# Editing a minibinder against a Gracilibacillus CoA-binding domain

The surface covered by the starting binder is mainly a helix at the target's C-terminal end, together with part of its N-terminal helix. The target is a CoA-binding domain-containing protein from Gracilibacillus, and the binder is a 90-residue minibinder. Every structure and binding effect described here is a computational prediction, not a measurement.

Target sequence: MDKTNDQQLMKQMLQDTETIAVIGLSDKKDRTSYQIARAMQQQGYRIIPVNPNVNEVLGEKAYKSVVKIDKPFQLINIFRKSVYLQDIAKEIVQTDAPYVWMQQGVKDDKACQYLQDHDKKVIMDQCIKVAHSMLMK

Starting binder: SLIEKYKGVQVIQEARTKKGTPVILIFKINAKKKTVELFMYKNGKKRLVHEKSFSDFLKALAGNVTEESIKKWFRQMINFYIKYVPLANQ

Co-folded model of the target and the binder:
């Protein structure tokens, strides 16, 4: 039951998304956030980097926070340490994006519940690249 | 070509259903079809349970294409399959 519901939700999120805002996207090519975002970009997703310490990643203008983004996006992918998730969730609920995806190794049950209480659909602790490869054609 | 260079690369992993039935999962490359394929062996039967074109597989890889990176990706995909797909129902 839980496995099947999560699989269907992940597929819905990936099918409905054109643009992914990536919180904690590094400009260093050896970092997981860079490699995963690049792989998703190569699958046809537009990437909006969110990182106050960089100006550009993967050919895209970086924004200091998700609330500063002036373009539409549907999915927020998070590569920040779990300790920051509750503060990040307060920013995310101010956006119209319906989908939140916490990368493998990123989870916080309180942040997840807070996001869900504000009508966000949430996946925790799962690599978006692996999910895409298994669930999308 | 990359597919001919790496056509022998595969990963084999054992798992069990919730009831304890043993399964063998094999992710490998089919050079003729130009696909990467996941097979499940359960109760003496072989089933193709996931398939993706080799070109789409390469798009999903990050970094350099090597035997090591292909095997790592195959393991990650098998682990995803085991985590989210009820093996008894396949």
């Amino acid at each position: 039951m839980d496995k099947t519901n999560d699989q269907q939700l992940m597929k819905q999120m990936l099918q409905d998304t054109e643009t992914i805002a990536v919180i904690g996207l590094s400009d260093k090519k050896d970092r997981t956030s860079y490699q995963i975002a690049r792989a998703m970009q190569q699958q046809g997703y537009r990437i909006i980097p969110v990182n106050p310490n960089v100006n550009e990643v993967l050919g895209e203008k970086a924004y200091k926070s998700v609330v500063k983004i002036d373009k539409p996006f549907q999915l927020i992918n998070i590569f920040r340490k779990s300790v920051y998730l509750q503060d990040i969730a307060k920013e995310i609920v101010q956006t119209d994006a319906p989908y939140v995806w916490m990368q493998q190794g990123v989870k916080d049950d309180k942040a997840c519940q807070y996001l869900q209480d504000h009508d966000k659909k949430v996946i925790m602790d799962q690599c978006i690249k692996v999910a895409h490869s298994m669930l999308m054609k | 070509s990359l597919i001919e260079k790496y056509k022998g690369v595969q990963v084999i992993q054992e798992a069990r259903t919730k009831k304890g039935t043993p399964v063998i999962l094999i992710f490998k490359i089919n050079a003729k079809k130009k696909t990467v394929e996941l097979f499940m062996y359960k109760n003496g039967k072989k089933r193709l349970v996931h398939e993706k074109s080799f070109s789409d597989f390469l798009k999903a890889l990050a970094g350099n294409v090597t035997e090591e990176s292909i095997k790592k990706w195959f393991r990650q995909m098998i682990n995803f399959y085991i985590k989210y797909v009820p093996l008894a129902n396949q």

The binder faces this surface with its third helix (W73, Q76, M77, F80, Y81, K83 and Y84) and its fourth strand (H50 and K52). Each mutant carries one edit, which names a binder residue, and is compared with the current lead, initially the starting design.

## Mutant 1: M77Y

Problem: Is the M77Y mutant expected to bind the target worse?

Solution: Yes, much worse. Binder M77, in the third helix, rests against target S133 and M134. With tyrosine there, the complex cannot be placed reliably. A rigid ring may not fit where flexible methionine does.

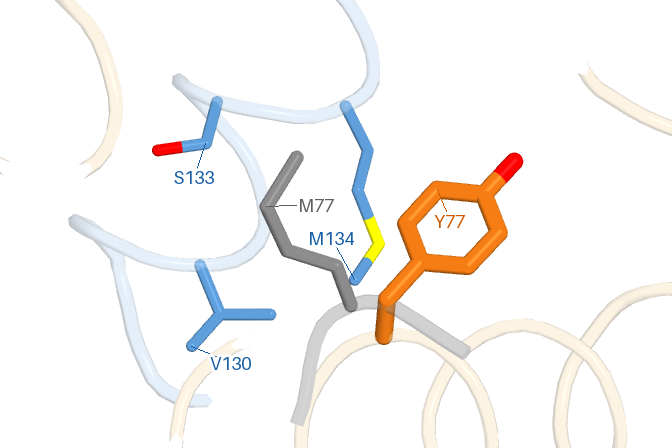
M77Y near target V130, S133 and M134, with the old side chain gray, the new one orange and target residues blue. Only one of the repeated predictions is pictured each time, with dashes for its possible hydrogen bonds; the description keeps to bonds found in a majority of the models.

## Mutant 2: Q76F

Problem: Would Q76F hurt how this binder sticks to the target?

Solution: Yes, it is predicted to hurt badly. Binder Q76, also in the third helix, lies against target V130. Phenylalanine might seem a natural partner for valine, but no dependable binding arrangement emerges. The ring may be too bulky.

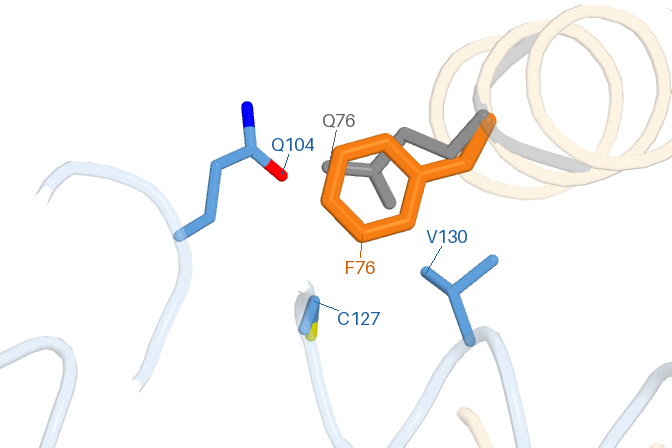
Q76F, laid onto the earlier design's pose, near target Q104, C127 and V130.

## Mutant 3: W73E

Problem: Is this a worse binder after W73E than the current lead?

Solution: No, it is predicted to bind much better. Binder W73, in the third helix, packs against target K129, V130 and S133. Glutamate instead forms a salt bridge with K129 and a hydrogen bond to S133. Binder K59, A60 and A62 also gain contact with target Q43, K129 and R38, respectively. A smaller, polar residue seems to suit these polar neighbors and may let the binder settle closer. W73E becomes the current lead.

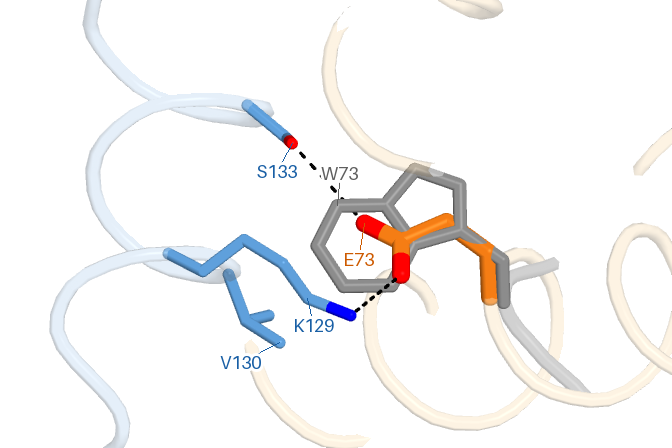
W73E beside target K129, V130 and S133.

## Mutant 4: E73H

Problem: In choosing designs to keep, should we expect the E73H mutant to bind worse than the current lead?

Solution: No, it should bind better. Histidine gives up the salt bridge but keeps the hydrogen bond to target S133 and packs against K129, V130 and S133. It appears to combine tryptophan's ring contacts with glutamate's polarity, so the negative charge is dispensable. E73H is carried forward as the current lead.

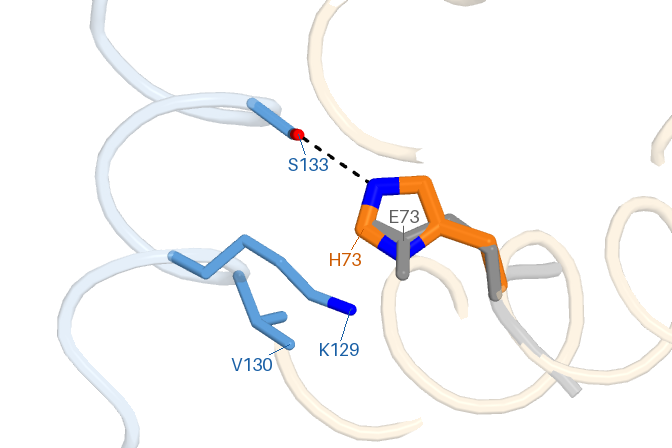
E73H beside target K129, V130 and S133.

## Mutant 5: Y81F

Problem: Is the Y81F mutant going to bind the target worse?

Solution: No, about equally in the prediction. Either ring at this third-helix position lies against target M134, suggesting that the hydroxyl adds little. The current lead keeps Y81.

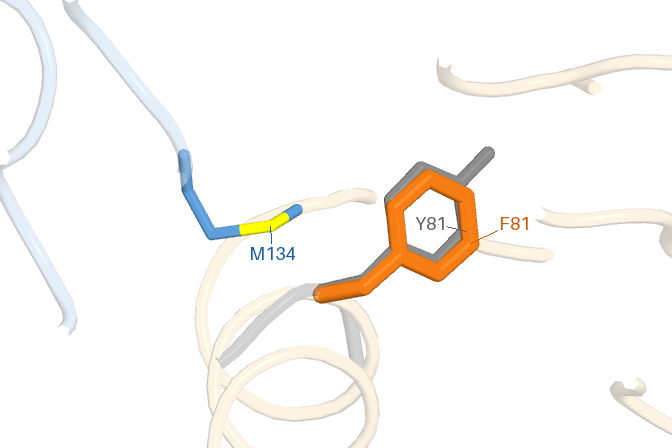
Y81F next to target M134.

## Mutant 6: F80L

Problem: Would F80L weaken the binder's hold on the target?

Solution: Yes, the predicted harm is large. From the third helix, binder F80 reaches target M10, Q126, V130, A131, M134 and L135, a mostly hydrophobic patch spanning both terminal helices. With leucine, the model finds no convincing pose. Leucine is also hydrophobic, but probably too small or the wrong shape to fill this space.

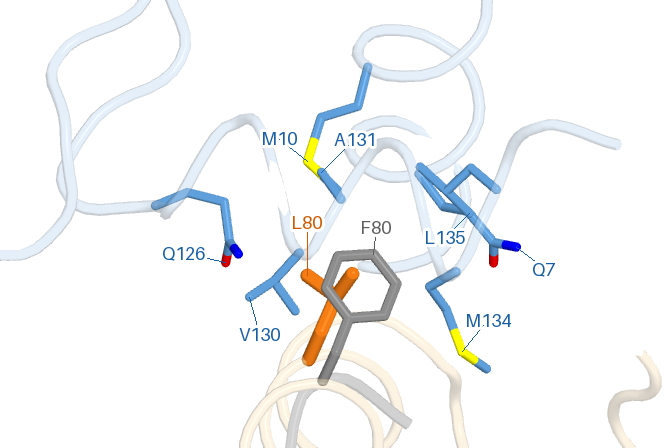
F80L among target Q7, M10, Q126, V130, A131, M134 and L135.

## Mutant 7: K59I

Problem: Does K59I leave a worse binder than the current lead?

Solution: Yes, it is predicted to bind worse. Binder K59, in the second helix, leans on target Q43, which isoleucine only grazes. Binder A60 gains contact with target S133, and L61 gains a backbone hydrogen bond to K129. However, binder K52, A62 and H73 lose their packing against target S133, R38 and V130, respectively. Lysine's reach may help seat the whole binder.

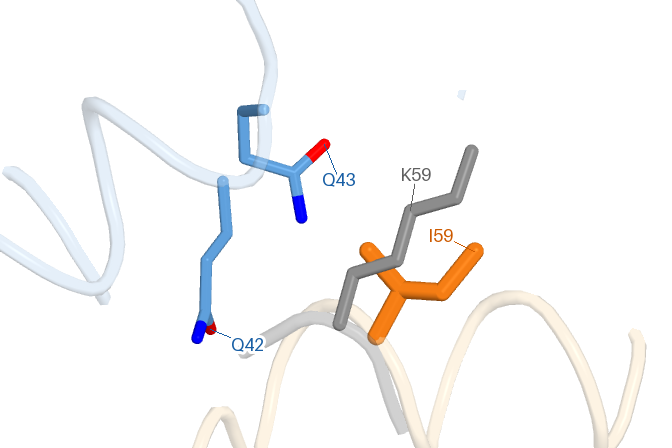
K59I near target Q42 and Q43.

## Mutant 8: K59A

Problem: As we decide what to keep, should the K59A mutant bind worse than the current lead?

Solution: Yes, it should be far worse. Alanine merely brushes target A39, Q42 and Q43, and binder H73 stops packing against target S133. A methyl group seems too short to replace lysine's contact with Q43.

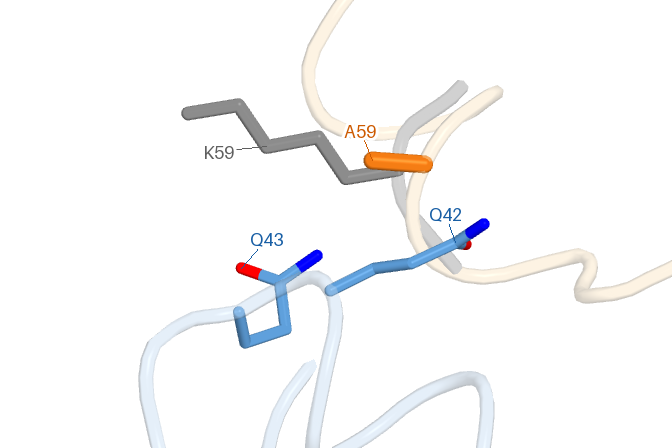
K59A near target Q42 and Q43.

## Mutant 9: Y84K

Problem: Is the Y84K mutant expected to bind the target worse?

Solution: Yes, worse. In the current lead, Y84 of the third helix covers target K3, D6, Q7, M10 and Q126, with a hydrogen bond to Q126 and a backbone one to Q7. Lysine keeps the Q7 contacts and makes a salt bridge with D6, but loses K3, M10 and Q126. Binder K83 also loses its hydrogen bond to the target's D125 backbone. The new charge pair apparently cannot make up for the ring.

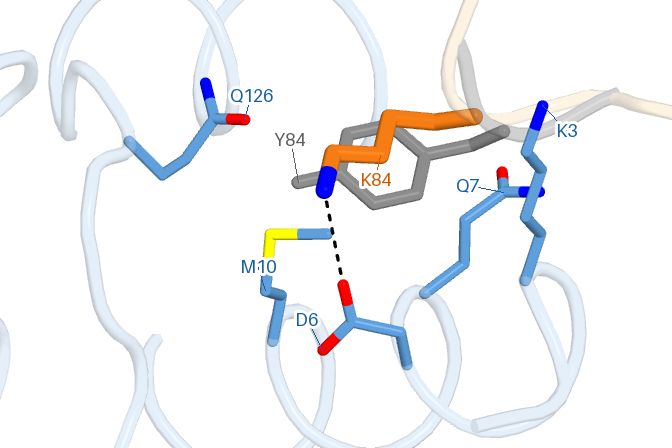
Y84K among target K3, D6, Q7, M10 and Q126.

## Mutant 10: V85A

Problem: Would V85A hurt how this binder sticks to the target?

Solution: No, it is predicted to have no real effect. This loop position just past the third helix hardly reaches target Q7 as either valine or alanine, so there seems little to lose. The current lead keeps V85.

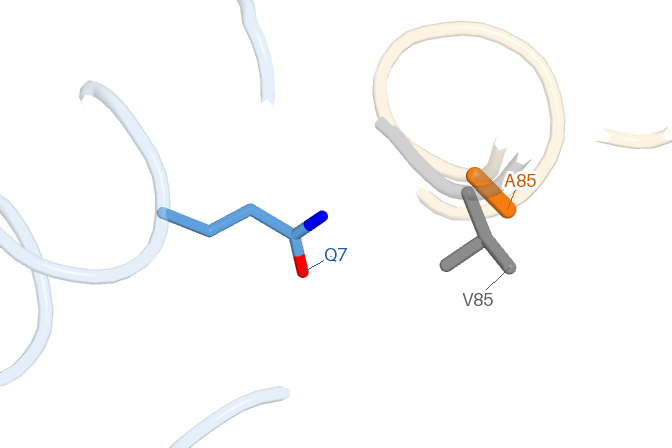
V85A near target Q7.

## Mutant 11: Y84H

Problem: Is this a worse binder after Y84H than the current lead?

Solution: No, its predicted binding is about the same. Histidine loses target K3 and D6 but still packs against Q7 and M10, and keeps the hydrogen bonds to Q7 and Q126. Comparison with lysine suggests that M10 and Q126 are the contacts worth preserving. Y84 stays in the current lead.

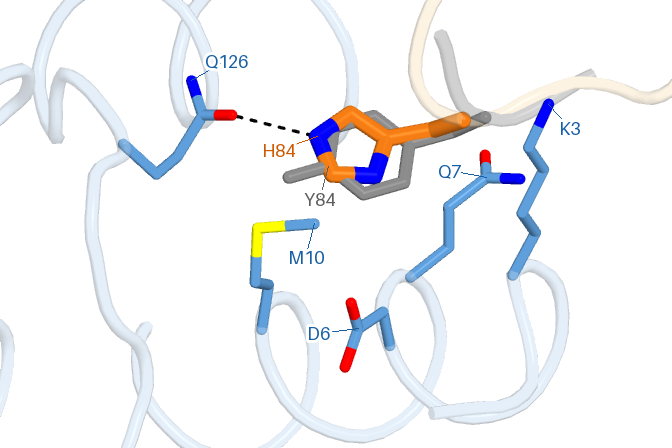
Y84H among target K3, D6, Q7, M10 and Q126.

## Mutant 12: A60T

Problem: When picking designs to keep, should we expect the A60T mutant to bind worse than the current lead?

Solution: Yes, predicted binding is worse. Binder A60, in the second helix, lightly touches target A39, Q43, K129 and S133. Threonine packs against K129 and S133, but binder K59 loses its contact with Q43. The extra bulk may nudge this helix out of place.

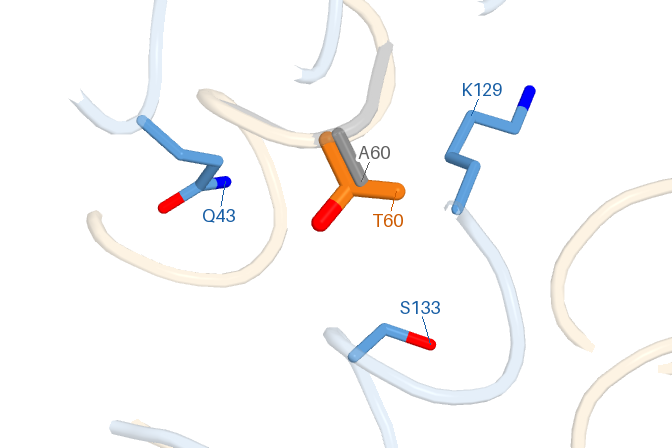
A60T near target Q43, K129 and S133.

## Mutant 13: A60Q

Problem: Is the A60Q mutant going to bind the target worse?

Solution: Yes, much worse in the prediction. Glutamine packs against target Q43, K129 and S133 and adds a hydrogen bond to H132, so the contacts alone do not explain the drop. Taken with threonine, it suggests that this spot has room only for a small residue.

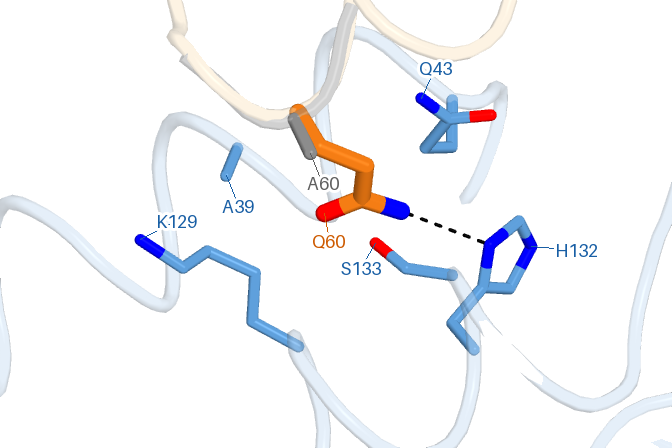
A60Q among target A39, Q43, K129, H132 and S133.

## Mutant 14: Y84D

Problem: Would Y84D weaken the binder's hold on the target?

Solution: Yes, it is predicted to. Aspartate only skims target K3 and Q7, losing tyrosine's packing and hydrogen bonds. It is probably too short to reach M10 and Q126, and target D6 may repel its charge.

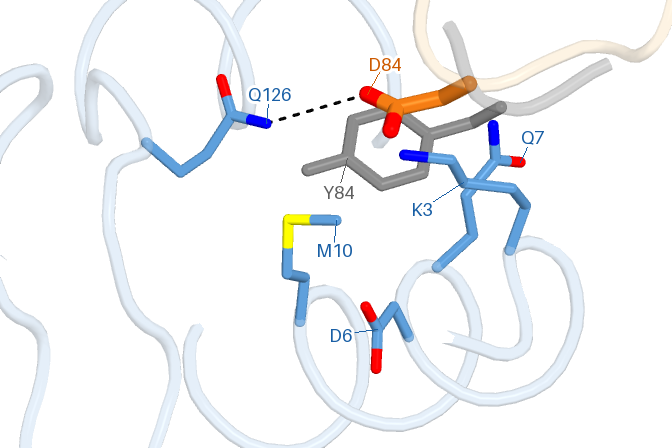
Y84D near target K3, D6, Q7, M10 and Q126.

## Mutant 15: K59E

Problem: Does K59E leave a worse binder than the current lead?

Solution: Yes, it is predicted to bind worse. A backbone hydrogen bond to target Q43 replaces lysine's packing. As with isoleucine, binder A60 and L61 gain contacts with target S133 and K129, while binder K52 and A62 stop packing against S133 and R38. Binder H73 also loses target K129. Since neutral replacements suffer too, charge reversal is unlikely to be the whole cause.

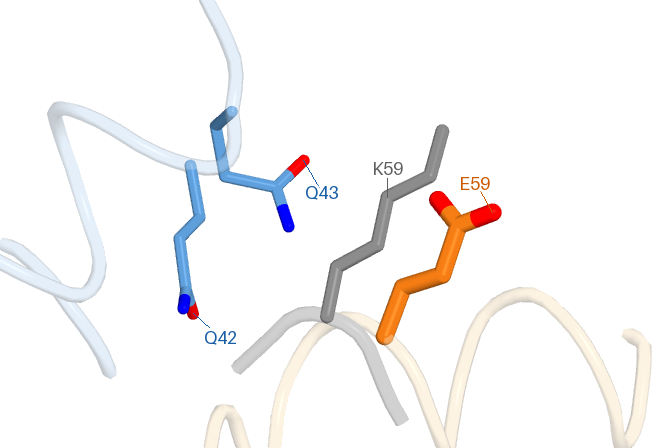
K59E near target Q42 and Q43.

## Mutant 16: M77F

Problem: For our choice of designs, should the M77F mutant bind worse than the current lead?

Solution: Yes, it should be much worse. Methionine fits against target S133 and M134, whereas phenylalanine, like tyrosine, gives no trustworthy pose. That points to the ring, rather than tyrosine's hydroxyl, as the obstacle.

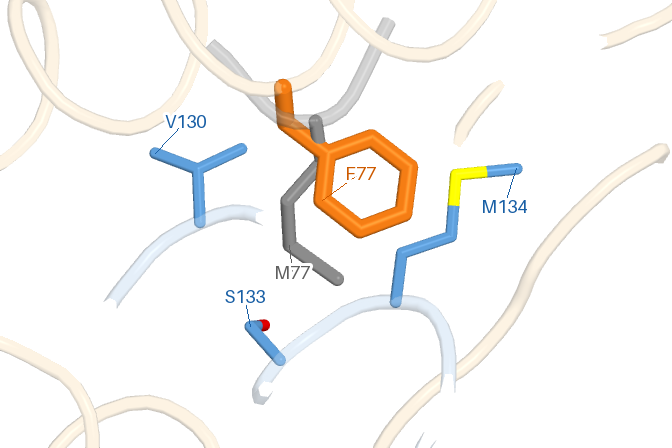
M77F near target V130, S133 and M134.

## Mutant 17: M77I

Problem: Is the M77I mutant expected to bind the target worse?

Solution: Yes, far worse. Isoleucine still meets target S133 but loses M134, while binder K59 and H73 stop packing against target Q43 and K129, respectively. With rings and a branched chain all faring poorly, the site seems to need methionine's slim, flexible shape.

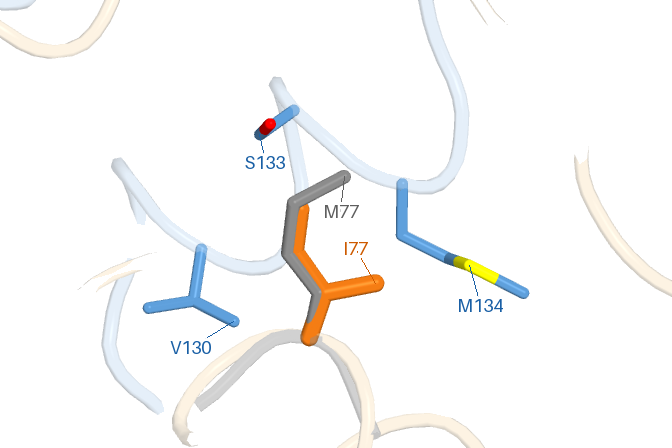
M77I near target V130, S133 and M134.

## Mutant 18: Q10K

Problem: Would Q10K hurt how this binder sticks to the target?

Solution: No, the prediction shows no real effect. Neither glutamine nor lysine at this binder loop position makes lasting contact with the target, which likely explains the tolerance. The current lead keeps Q10.

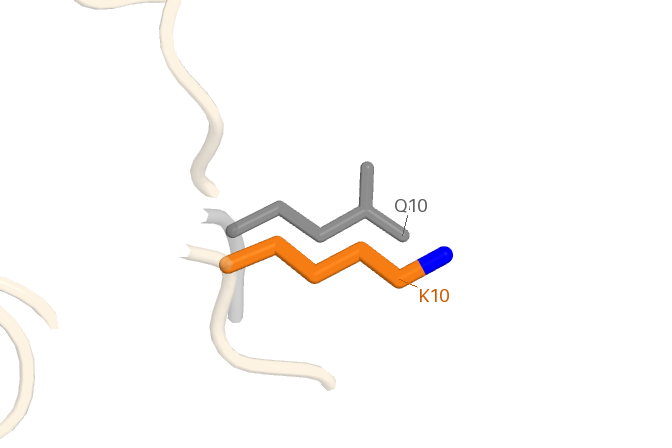
Q10K, with no target residue close enough to be drawn.

## Mutant 19: K59S

Problem: Is this a worse binder after K59S than the current lead?

Solution: Yes, it is predicted to bind much worse. Serine hydrogen-bonds to target Q43 through both backbone and side chain, but lysine's packing is gone. Binder A62 and H73 also stop packing against target R38 and S133, respectively. Serine and alanine, the shortest replacements, fare worst, suggesting that length matters more here than hydrogen bonds.

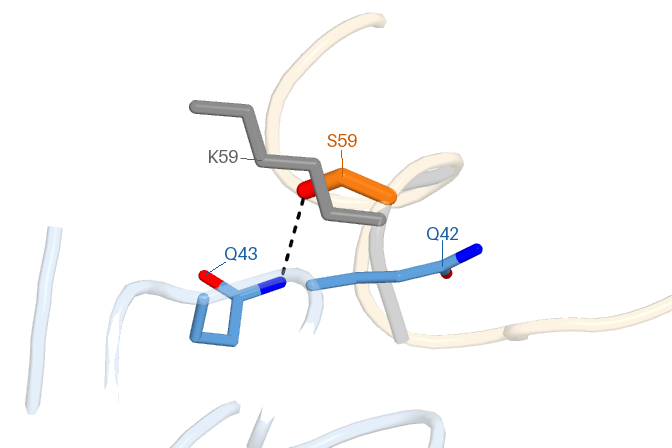
K59S near target Q42 and Q43.

## What this target wants from a binder

The best design is mutant 4. It differs from the start only by W73H, reached through glutamate, and is predicted to bind much better, with a confidently modelled interface.

Final binder: SLIEKYKGVQVIQEARTKKGTPVILIFKINAKKKTVELFMYKNGKKRLVHEKSFSDFLKALAGNVTEESIKKHFRQMINFYIKYVPLANQ

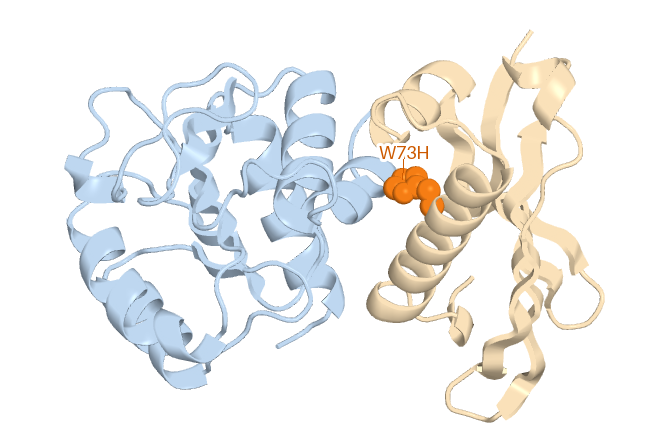
The whole final complex, with the target pale blue, the binder pale orange and the side chain that differs from the start as orange spheres.

The predictions favor a third helix fitted closely to the target's C-terminal helix. Binder F80 fills the hydrophobic patch around target M10, V130, M134 and L135, and slender M77 lies against S133 and M134. Position 73 does best with histidine, a compact ring that both packs and hydrogen-bonds to target S133. Position 84 suits tyrosine or histidine, which reach target M10 and Q126, and position 81 accepts tyrosine or phenylalanine. Binder H50 and K52 add contacts from the fourth strand, though neither is tested.

On the second helix, the predictions favor long K59 against target Q43, with small A60 beside it. They disfavor rings or branching at 77, phenylalanine at 76, leucine at 80, lysine or aspartate at 84, shorter side chains at 59 and larger ones at 60. Here a new hydrogen bond or salt bridge is not expected to help if it costs a close fit.